Mutational analysis of an antibody Fv against a MoaD/ThiS family protein

The target is a bacterial MoaD/ThiS family protein, with the sequence: MNDTVDQTVEVKVELFGRARIAADRREVTVVVPNRAGARDVAAALLESCPELEGLAVLEDGSGLLESYTLNLNGTTFIGESPVPIEPGDTLLLFSSQAGG

The starting Fv, numbered sequentially along each chain, is: VH: QVQLQQSDAELVKPGASVKISCKASGYTFTDYDMHWAKQKPEQGLEWIGYIDPKNGDTKYNEKFKGKATLTADKSSSTAYMQLNSLTSEDSAVYFCKRNYTRHWGQGTTLTVSS VL: DIQMTQSPASLSVSVGETVTITCRASENIEDLLAWYQQKQGKSPQLLVYAADILADGVPSRFSGSGSGTQYSLKINSLQSEDFGSYYCQHFDGDIITFGGGTRLEIK

Predicted complex (target, then binder):
């Protein structure tokens, strides 16, 4: 029953730059749908790490600030369209701003 | 809530070694690196290095290689720094700190005197 | 390998004045900078992180600014409890580098 509907997965989000400093840690573990887009991850990040509010995650948790990007396993950028997330995957959160 | 409790002040003779402890509580010890810093009287802070308590990996400021040895005991949630071949230049307050910004131990004063 | 140059080394000012302390990095540090206050005999206390984010519980008279290689801590309307030492800190993802510190004394 639950293996196809409302199924969630724990996934590691690695933080870089200012997000790492703000969270005061290298990574956080979040729970997301097993098909997730940037909005899903942003909401999960705000729940697990409120320090990212207004820095990498919009104040209401509805998405990432436009200067931030999300990558799956170092290979696929995650935008608004959901992608499959598997146990053991790693998400990378970093700034796309000014080559910085 | 997060607390880093360091061992008591030490008075030692030149040439000795000392081991300073930093006991962590209020969080999962193995999820965070433990950094160490030195502050001589009325001087600035110097970074010594860190240990990842999950696997024992360390990194040192080159200035402190051979002087400082960092270890961690997961079962007691305690990080340690051993300082060898002590001289008066090692007299300082030593701090542990969890990761990057917020949480510091209270400091351990080391006095090396003949 | 980054050097952090903090200025001034010491400063004597009156309550109510505005103070600015600066840190210059030898290369672009991308806002990865924190500011600490340290009272004599105590451990450092975080004031600002990520260059301009005020830590919880820190009075709003403190603010951080800057980018690239130049960063500042500003204290508006200095209070008597603000005297002590101030340090900037850079963290590059691995290595911590401290500025040389600023001793702030109240006239």
């Amino acid at each position: 029953m639950n293996d196809t509907v409302d199924q969630t997965v724990e996934v590691k989000v690695e933080l870089f730059g200012r997000a790492r400093i703000a969270a005061d840690r290298r990574e956080v573990t979040v729970v997301v749908p097993n098909r997730a887009g940037a909005r899903d991850v942003a909401a999960a990040l705000l729940e697990s790490c409120p320090e990212l509010e207004g820095l990498a995650v919009l104040e209401d948790g509805s998405g990432l600030l436009e200067s931030y990007t999300l990558n799956l396993n170092g290979t696929t950028f995650i935008g608004e369209s959901p992608v499959p997330i598997e146990p053991g995957d790693t998400l990378l959160l970093f700034s796309s701003q000014a080559g910085g | 809530q997060v607390q880093l409790q360091q061992s008591d002040a030490e008075l030692v003779k030149p040439g000795a070694s000392v081991k300073i402890s930093c006991k962590a509580s209020g969080y999962t010890f193995t999820d965070y690196d433990m950094h160490w810093a030195k502050q001589k009287p009325e001087q600035g802070l110097e970074w010594i290095g860190y240990i990842d308590p999950k696997n024992g990996d360390t990194k040192y400021n080159e200035k402190f290689k051979g002087k400082a040895t960092l270890t961690a005991d997961k079962s007691s949630s305690t990080a340690y720094m051993q300082l060898n071949s002590l001289t008066s230049e090692d007299s300082a307050v030593y701090f542990c700190k969890r990761n990057y910004t917020r949480h510091w131990g209270q400091g351990t004063t080391l006095t090396v005197s003949s | 390998d980054i050097q952090m140059t903090q200025s001034p080394a010491s400063l004597s000012v009156s309550v109510g004045e505005t103070v600015t302390i600066t840190c210059r990095a030898s290369e672009n540090i991308e806002d990865l900078l924190a500011w600490y206050q340290q009272k004599q005999g105590k451990s450092p206390q975080l004031l600002v992180y990520a260059a301009d984010i005020l830590a919880d519980g820190v009075p709003s008279r403190f603010s951080g600014s800057g980018s690239g290689t130049q960063y500042s801590l500003k204290i508006n309307s200095l209070q008597s409890e603000d005297f002590g030492s101030y340090y900037c800190q850079h963290f590059d993802g691995d290595i911590i580098t401290f500025g040389g510190g600023t001793r702030l004394e109240i006239k």

All structures and binding outcomes described here come from computational prediction rather than measurement.

(1) Mutating light Phe91 to Met in CDR-L3 is predicted to stabilize the complex. Phenylalanine packs against target Ile21, whereas the flexible methionine also reaches target Arg20, which may explain the gain. Light Leu32 replaces heavy Tyr100 against Ile21. The mutation is carried forward.

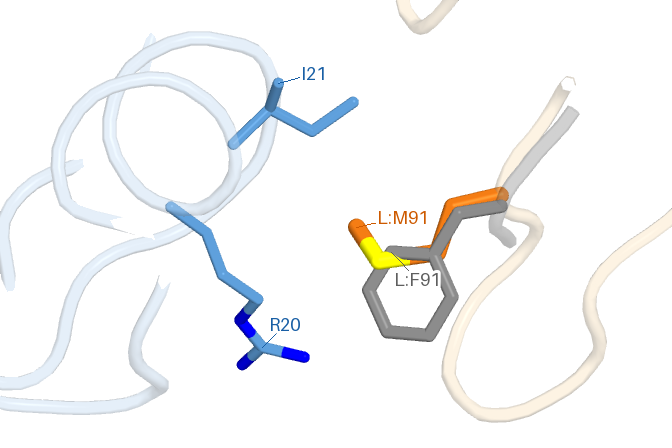
Light Phe91 to Met beside target Arg20 and Ile21, with the old side chain gray, the new one orange and target residues blue. The close-ups each come from a single predicted structure, whose polar contacts are dashed; the discussion ignores those that don't recur across predictions.

(2) This variant combines heavy Tyr50 to Trp, heavy Tyr100 to Asn, light Asp31 to Phe and light Leu32 to Asn. It is predicted to destabilize the complex severely, and no reliable binding mode emerges. Beforehand, Tyr100 lies against target Arg20, Asp24 and Arg25, and Leu32 against target Gly17, Arg18 and Ile21. Small polar asparagines probably cover these surfaces poorly, although no single mutation can be blamed.

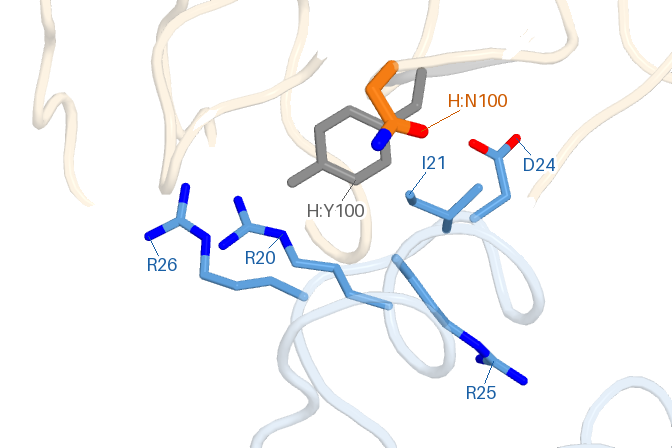
Heavy Tyr100 to Asn, with target Arg20, Ile21, Asp24, Arg25 and Arg26.

(3) With light Glu30 to Arg in CDR-L1, predicted stability is essentially unchanged. Glutamate only grazes target Arg18 and Gly99, and arginine only Arg18, so the charge reversal seems too peripheral to matter. It is not retained.

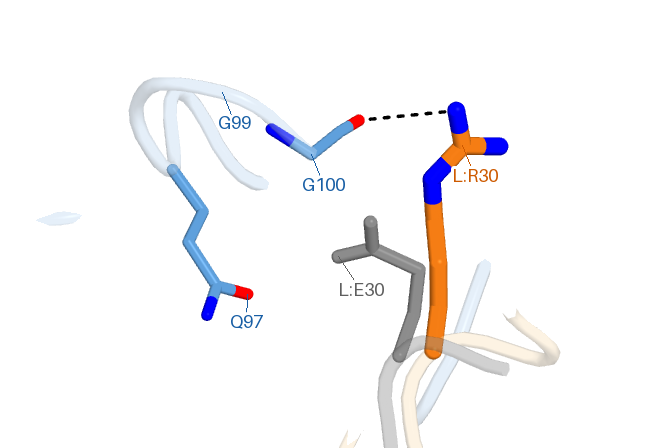
Light Glu30 to Arg, with target Gln97, Gly99 and Gly100.

(4) Light Met91 to Asp is predicted to destabilize the complex greatly. Methionine's packing on target Arg20 and Ile21 gives way to an uncertain binding mode. A short carboxylate is probably costly to bury against isoleucine, even with an arginine nearby.

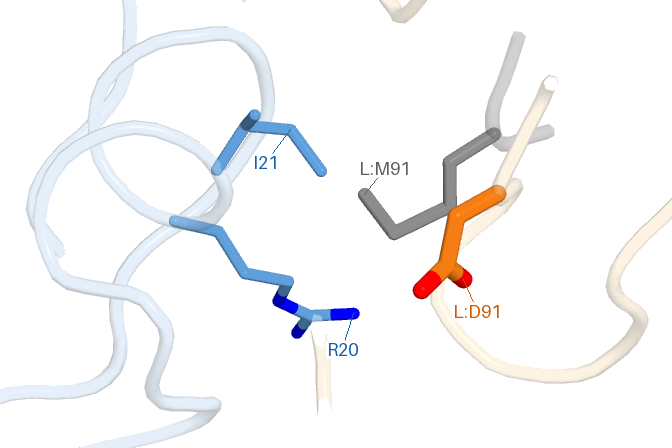
Light Met91 to Asp, with target Arg20 and Ile21.

(5) Together, heavy Tyr32 to Met, light Asp31 to Lys, light Leu32 to Pro and light Asp94 to Asn are predicted to destabilize the complex severely. The Fv can no longer be placed reliably. The variant removes the tyrosine that hydrogen-bonds to and packs on target Arg25, puts a positive charge where Asp31 meets target Arg18, and replaces the well-packed leucine. Any of these could contribute.

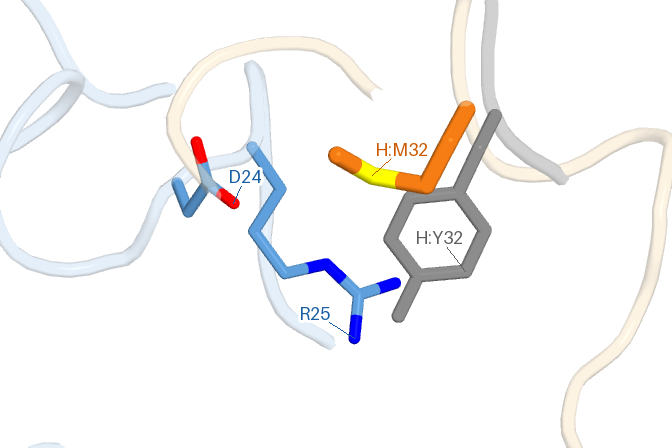
Heavy Tyr32 to Met, laid onto the earlier design's pose, with target Asp24 and Arg25.

(6) Heavy Asn99 to Gly in CDR-H3 is predicted to stabilize the complex. Asparagine packs on target Asp24 and hydrogen-bonds to its backbone, while glycine hardly reaches it. However, heavy Tyr32 now packs on Asp24, heavy Asp31 forms a salt bridge with target Arg25, and light Asp31 trades packing on target Arg18 for a salt bridge. Removing the side chain may let its neighbors settle more favorably. Gly99 joins light Met91 in the best design so far.

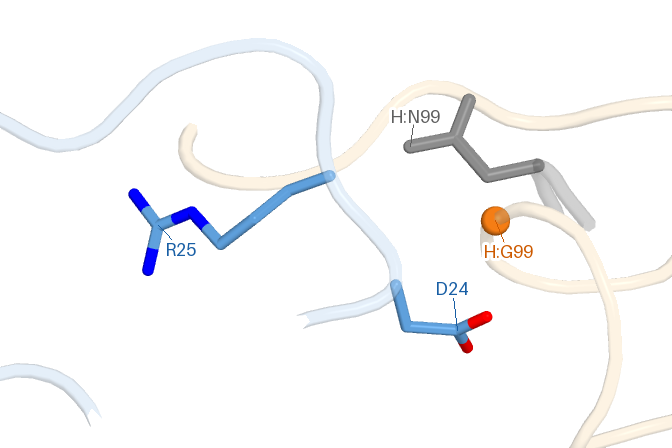
Heavy Asn99 to Gly, with target Asp24 and Arg25.

(7) Changing heavy Thr101 to Ile in CDR-H3 leaves predicted stability about the same. The backbone hydrogen bond to target Asp24 survives, but the hydroxyl's bond is exchanged for packing on target Ile21, and heavy Arg102 gains contact with Asp24. Gains and losses appear to cancel, and threonine stays.

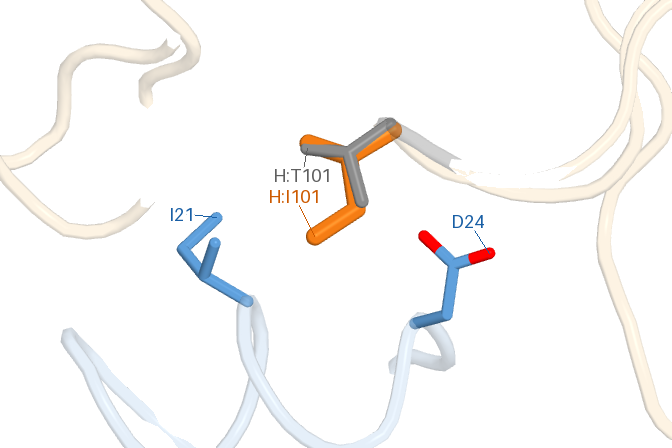
Heavy Thr101 to Ile, with target Ile21 and Asp24.

(8) A variant carrying heavy Tyr50 to Lys, heavy Tyr100 to Met, light Leu32 to Pro and light Tyr49 to Gln is predicted to destabilize the complex strongly. The Fv shifts on the target. Met100 keeps the tyrosine's packing but loses the backbone hydrogen bond to target Asp24, Pro32 gives up the leucine's packing, and Gln49 no longer covers target Ala22. Heavy Asp33 and heavy Asp52 both lose their salt bridges to target Arg26. Lys50 may repel that arginine, but its effect cannot be separated from the others.

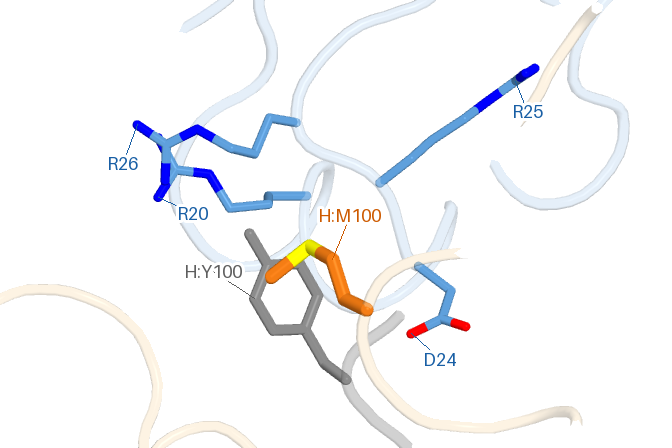
Heavy Tyr100 to Met, with target Arg20, Asp24, Arg25 and Arg26.

(9) Light Ile53 to Leu in CDR-L2 has no appreciable effect on predicted stability. These similar side chains both just brush target Arg18 and Leu55, and isoleucine is kept.

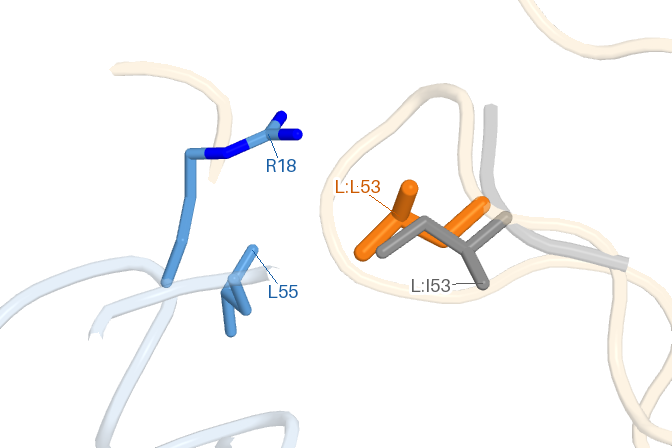
Light Ile53 to Leu, with target Arg18 and Leu55.

(10) Replacing heavy Asp33 with Trp in CDR-H1 is predicted to destabilize the complex. The indole packs on target Arg26 in place of a salt bridge. Heavy Asp52 also loses its bridge to Arg26, and light Leu32 its packing on target Arg18. Light Asp94 forms a new bridge to Arg26, but this apparently cannot replace the paired heavy-chain carboxylates.

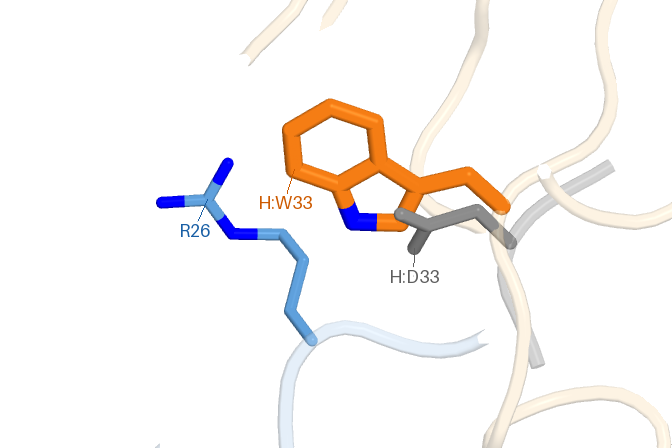
Heavy Asp33 to Trp, with target Arg26.

(11) For light Glu30 to Leu, the prediction is again little change in stability. A marginal contact with target Ala98 disappears, consistent with a position outside the working interface. The mutation is set aside.

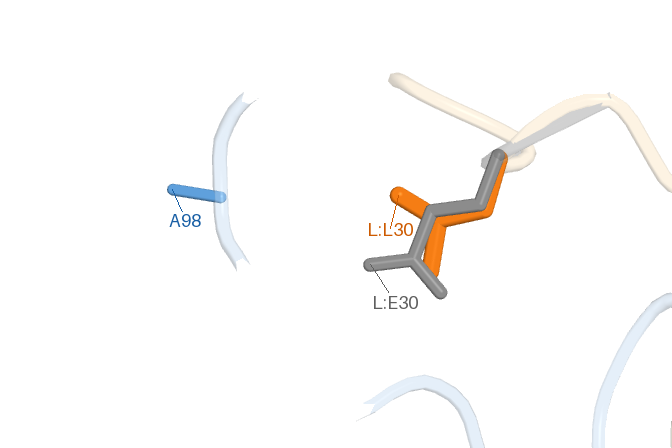
Light Glu30 to Leu, with target Ala98.

(12) The combination of heavy Thr101 to Ile, light Asp52 to Ser, light Met91 to Phe and light Ile95 to Pro is predicted to stabilize the complex. Ile101, the restored Phe91 and heavy Tyr100 all pack on target Ile21, while light Leu32 and Tyr49 release it. Heavy Arg102 gains packing on target Asp24. Light Asp52 and light Asp31 no longer provide salt bridges to target Arg18, and position 95 has no lasting target contact before or after. Repacking around Ile21 may outweigh the lost bridges, but Ile101 alone was neutral and no single mutation can be credited. All four are carried forward.

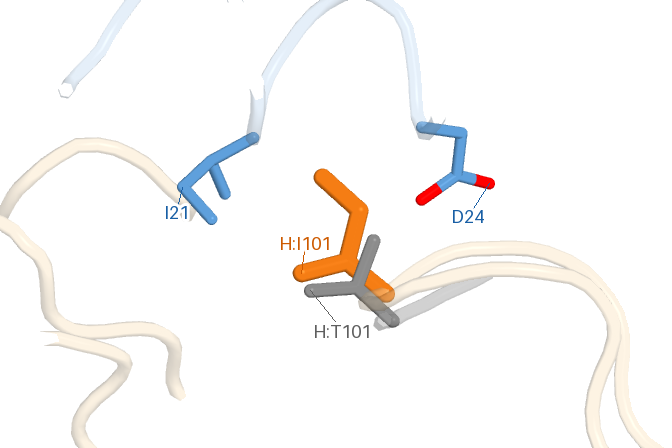
Heavy Thr101 to Ile, with target Ile21 and Asp24.

(13) Light Tyr49 to Ser, a framework mutation, is predicted to destabilize the complex. The ring covers target Ala22, which serine seems too short to reach. Packing of heavy Asp31 on target Arg25 and of heavy Arg102 on target Asp24 also disappears, suggesting that the tyrosine helps to seat the whole Fv.

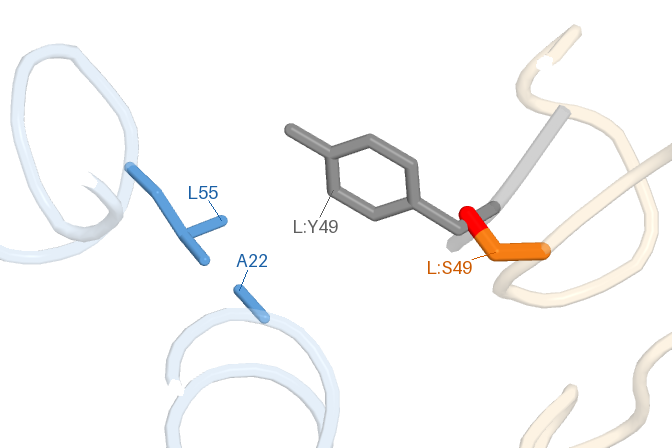
Light Tyr49 to Ser, with target Ala22 and Leu55.

(14) Heavy Gly99 to Tyr is predicted to destabilize the complex greatly. Glycine sits at the edge of contact with target Asp24, and with tyrosine no dependable binding mode is found. Since glycine also outperforms asparagine, space here is probably tight.

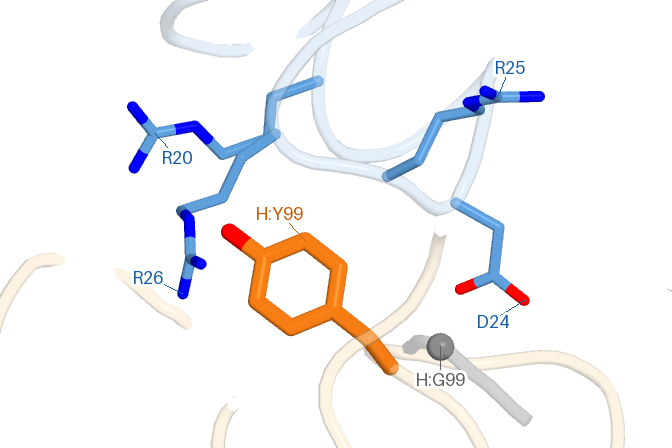
Heavy Gly99 to Tyr, with target Arg20, Asp24, Arg25 and Arg26.

(15) Predicted stability hardly moves with light Ile96 to Trp in CDR-L3. Neither residue makes a persistent target contact, so the added bulk appears to contribute nothing, and it is not adopted.

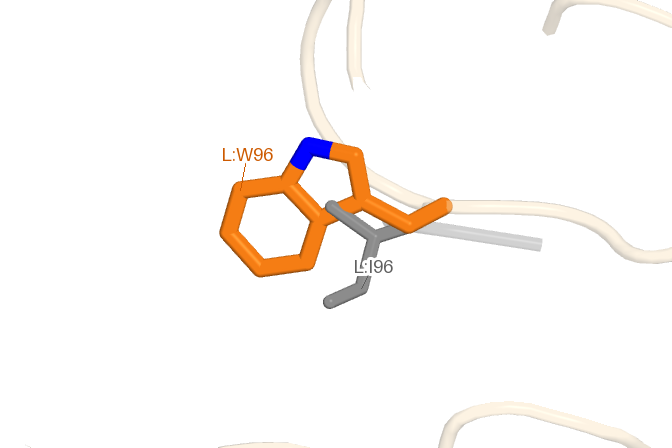
Light Ile96 to Trp, with no target residue close enough to be drawn.

(16) Light Leu32 to Ser in CDR-L1 is predicted to destabilize the complex. Leucine packs on target Gly17 and Arg18, whereas serine only skims target Ile21. Lost nonpolar contact is the likely cause, in keeping with the poor outcomes of the combinations containing asparagine or proline here.

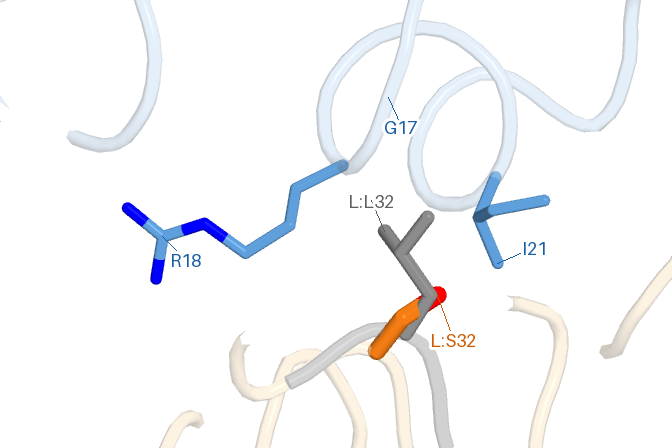
Light Leu32 to Ser, with target Gly17, Arg18 and Ile21.

The best design overall is variant 12, predicted to form a far more stable complex than the starting Fv, with a confidently modelled interface. It differs from the start by heavy Asn99 to Gly, heavy Thr101 to Ile, light Asp52 to Ser and light Ile95 to Pro.

Its sequence is: VH: QVQLQQSDAELVKPGASVKISCKASGYTFTDYDMHWAKQKPEQGLEWIGYIDPKNGDTKYNEKFKGKATLTADKSSSTAYMQLNSLTSEDSAVYFCKRGYIRHWGQGTTLTVSS VL: DIQMTQSPASLSVSVGETVTITCRASENIEDLLAWYQQKQGKSPQLLVYAASILADGVPSRFSGSGSGTQYSLKINSLQSEDFGSYYCQHFDGDPITFGGGTRLEIK

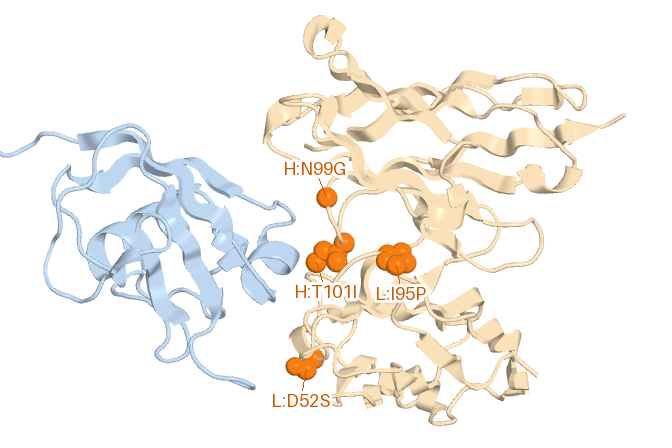
The final complex, with the target pale blue, the binder pale orange and side chains that differ from the start as orange spheres.

Against this target, the predictions favor nonpolar cover for the helical patch and acidic partners for the arginines of the following loop. On the helix, target Ile21 is met by Phe or Met at light 91 and by heavy Ile101, target Ala22 by light Tyr49, and target Arg18, with neighboring Gly17, by light Leu32. Heavy Tyr100 spans helix and loop, and its backbone and that of Ile101 hydrogen-bond to target Asp24, while heavy Arg102 bonds to the backbone of Ala22. In the loop, target Arg25 is held by heavy Asp31 and Tyr32, and target Arg26 by heavy Asp33 and Asp52. Heavy 99 is best kept as glycine. The predictions disfavor bulk at heavy 99, an acid at light 91, small polar residues at light 32 or 49, and an aromatic in place of heavy Asp33, while the mutations tried at light 30, 53 and 96 make little difference.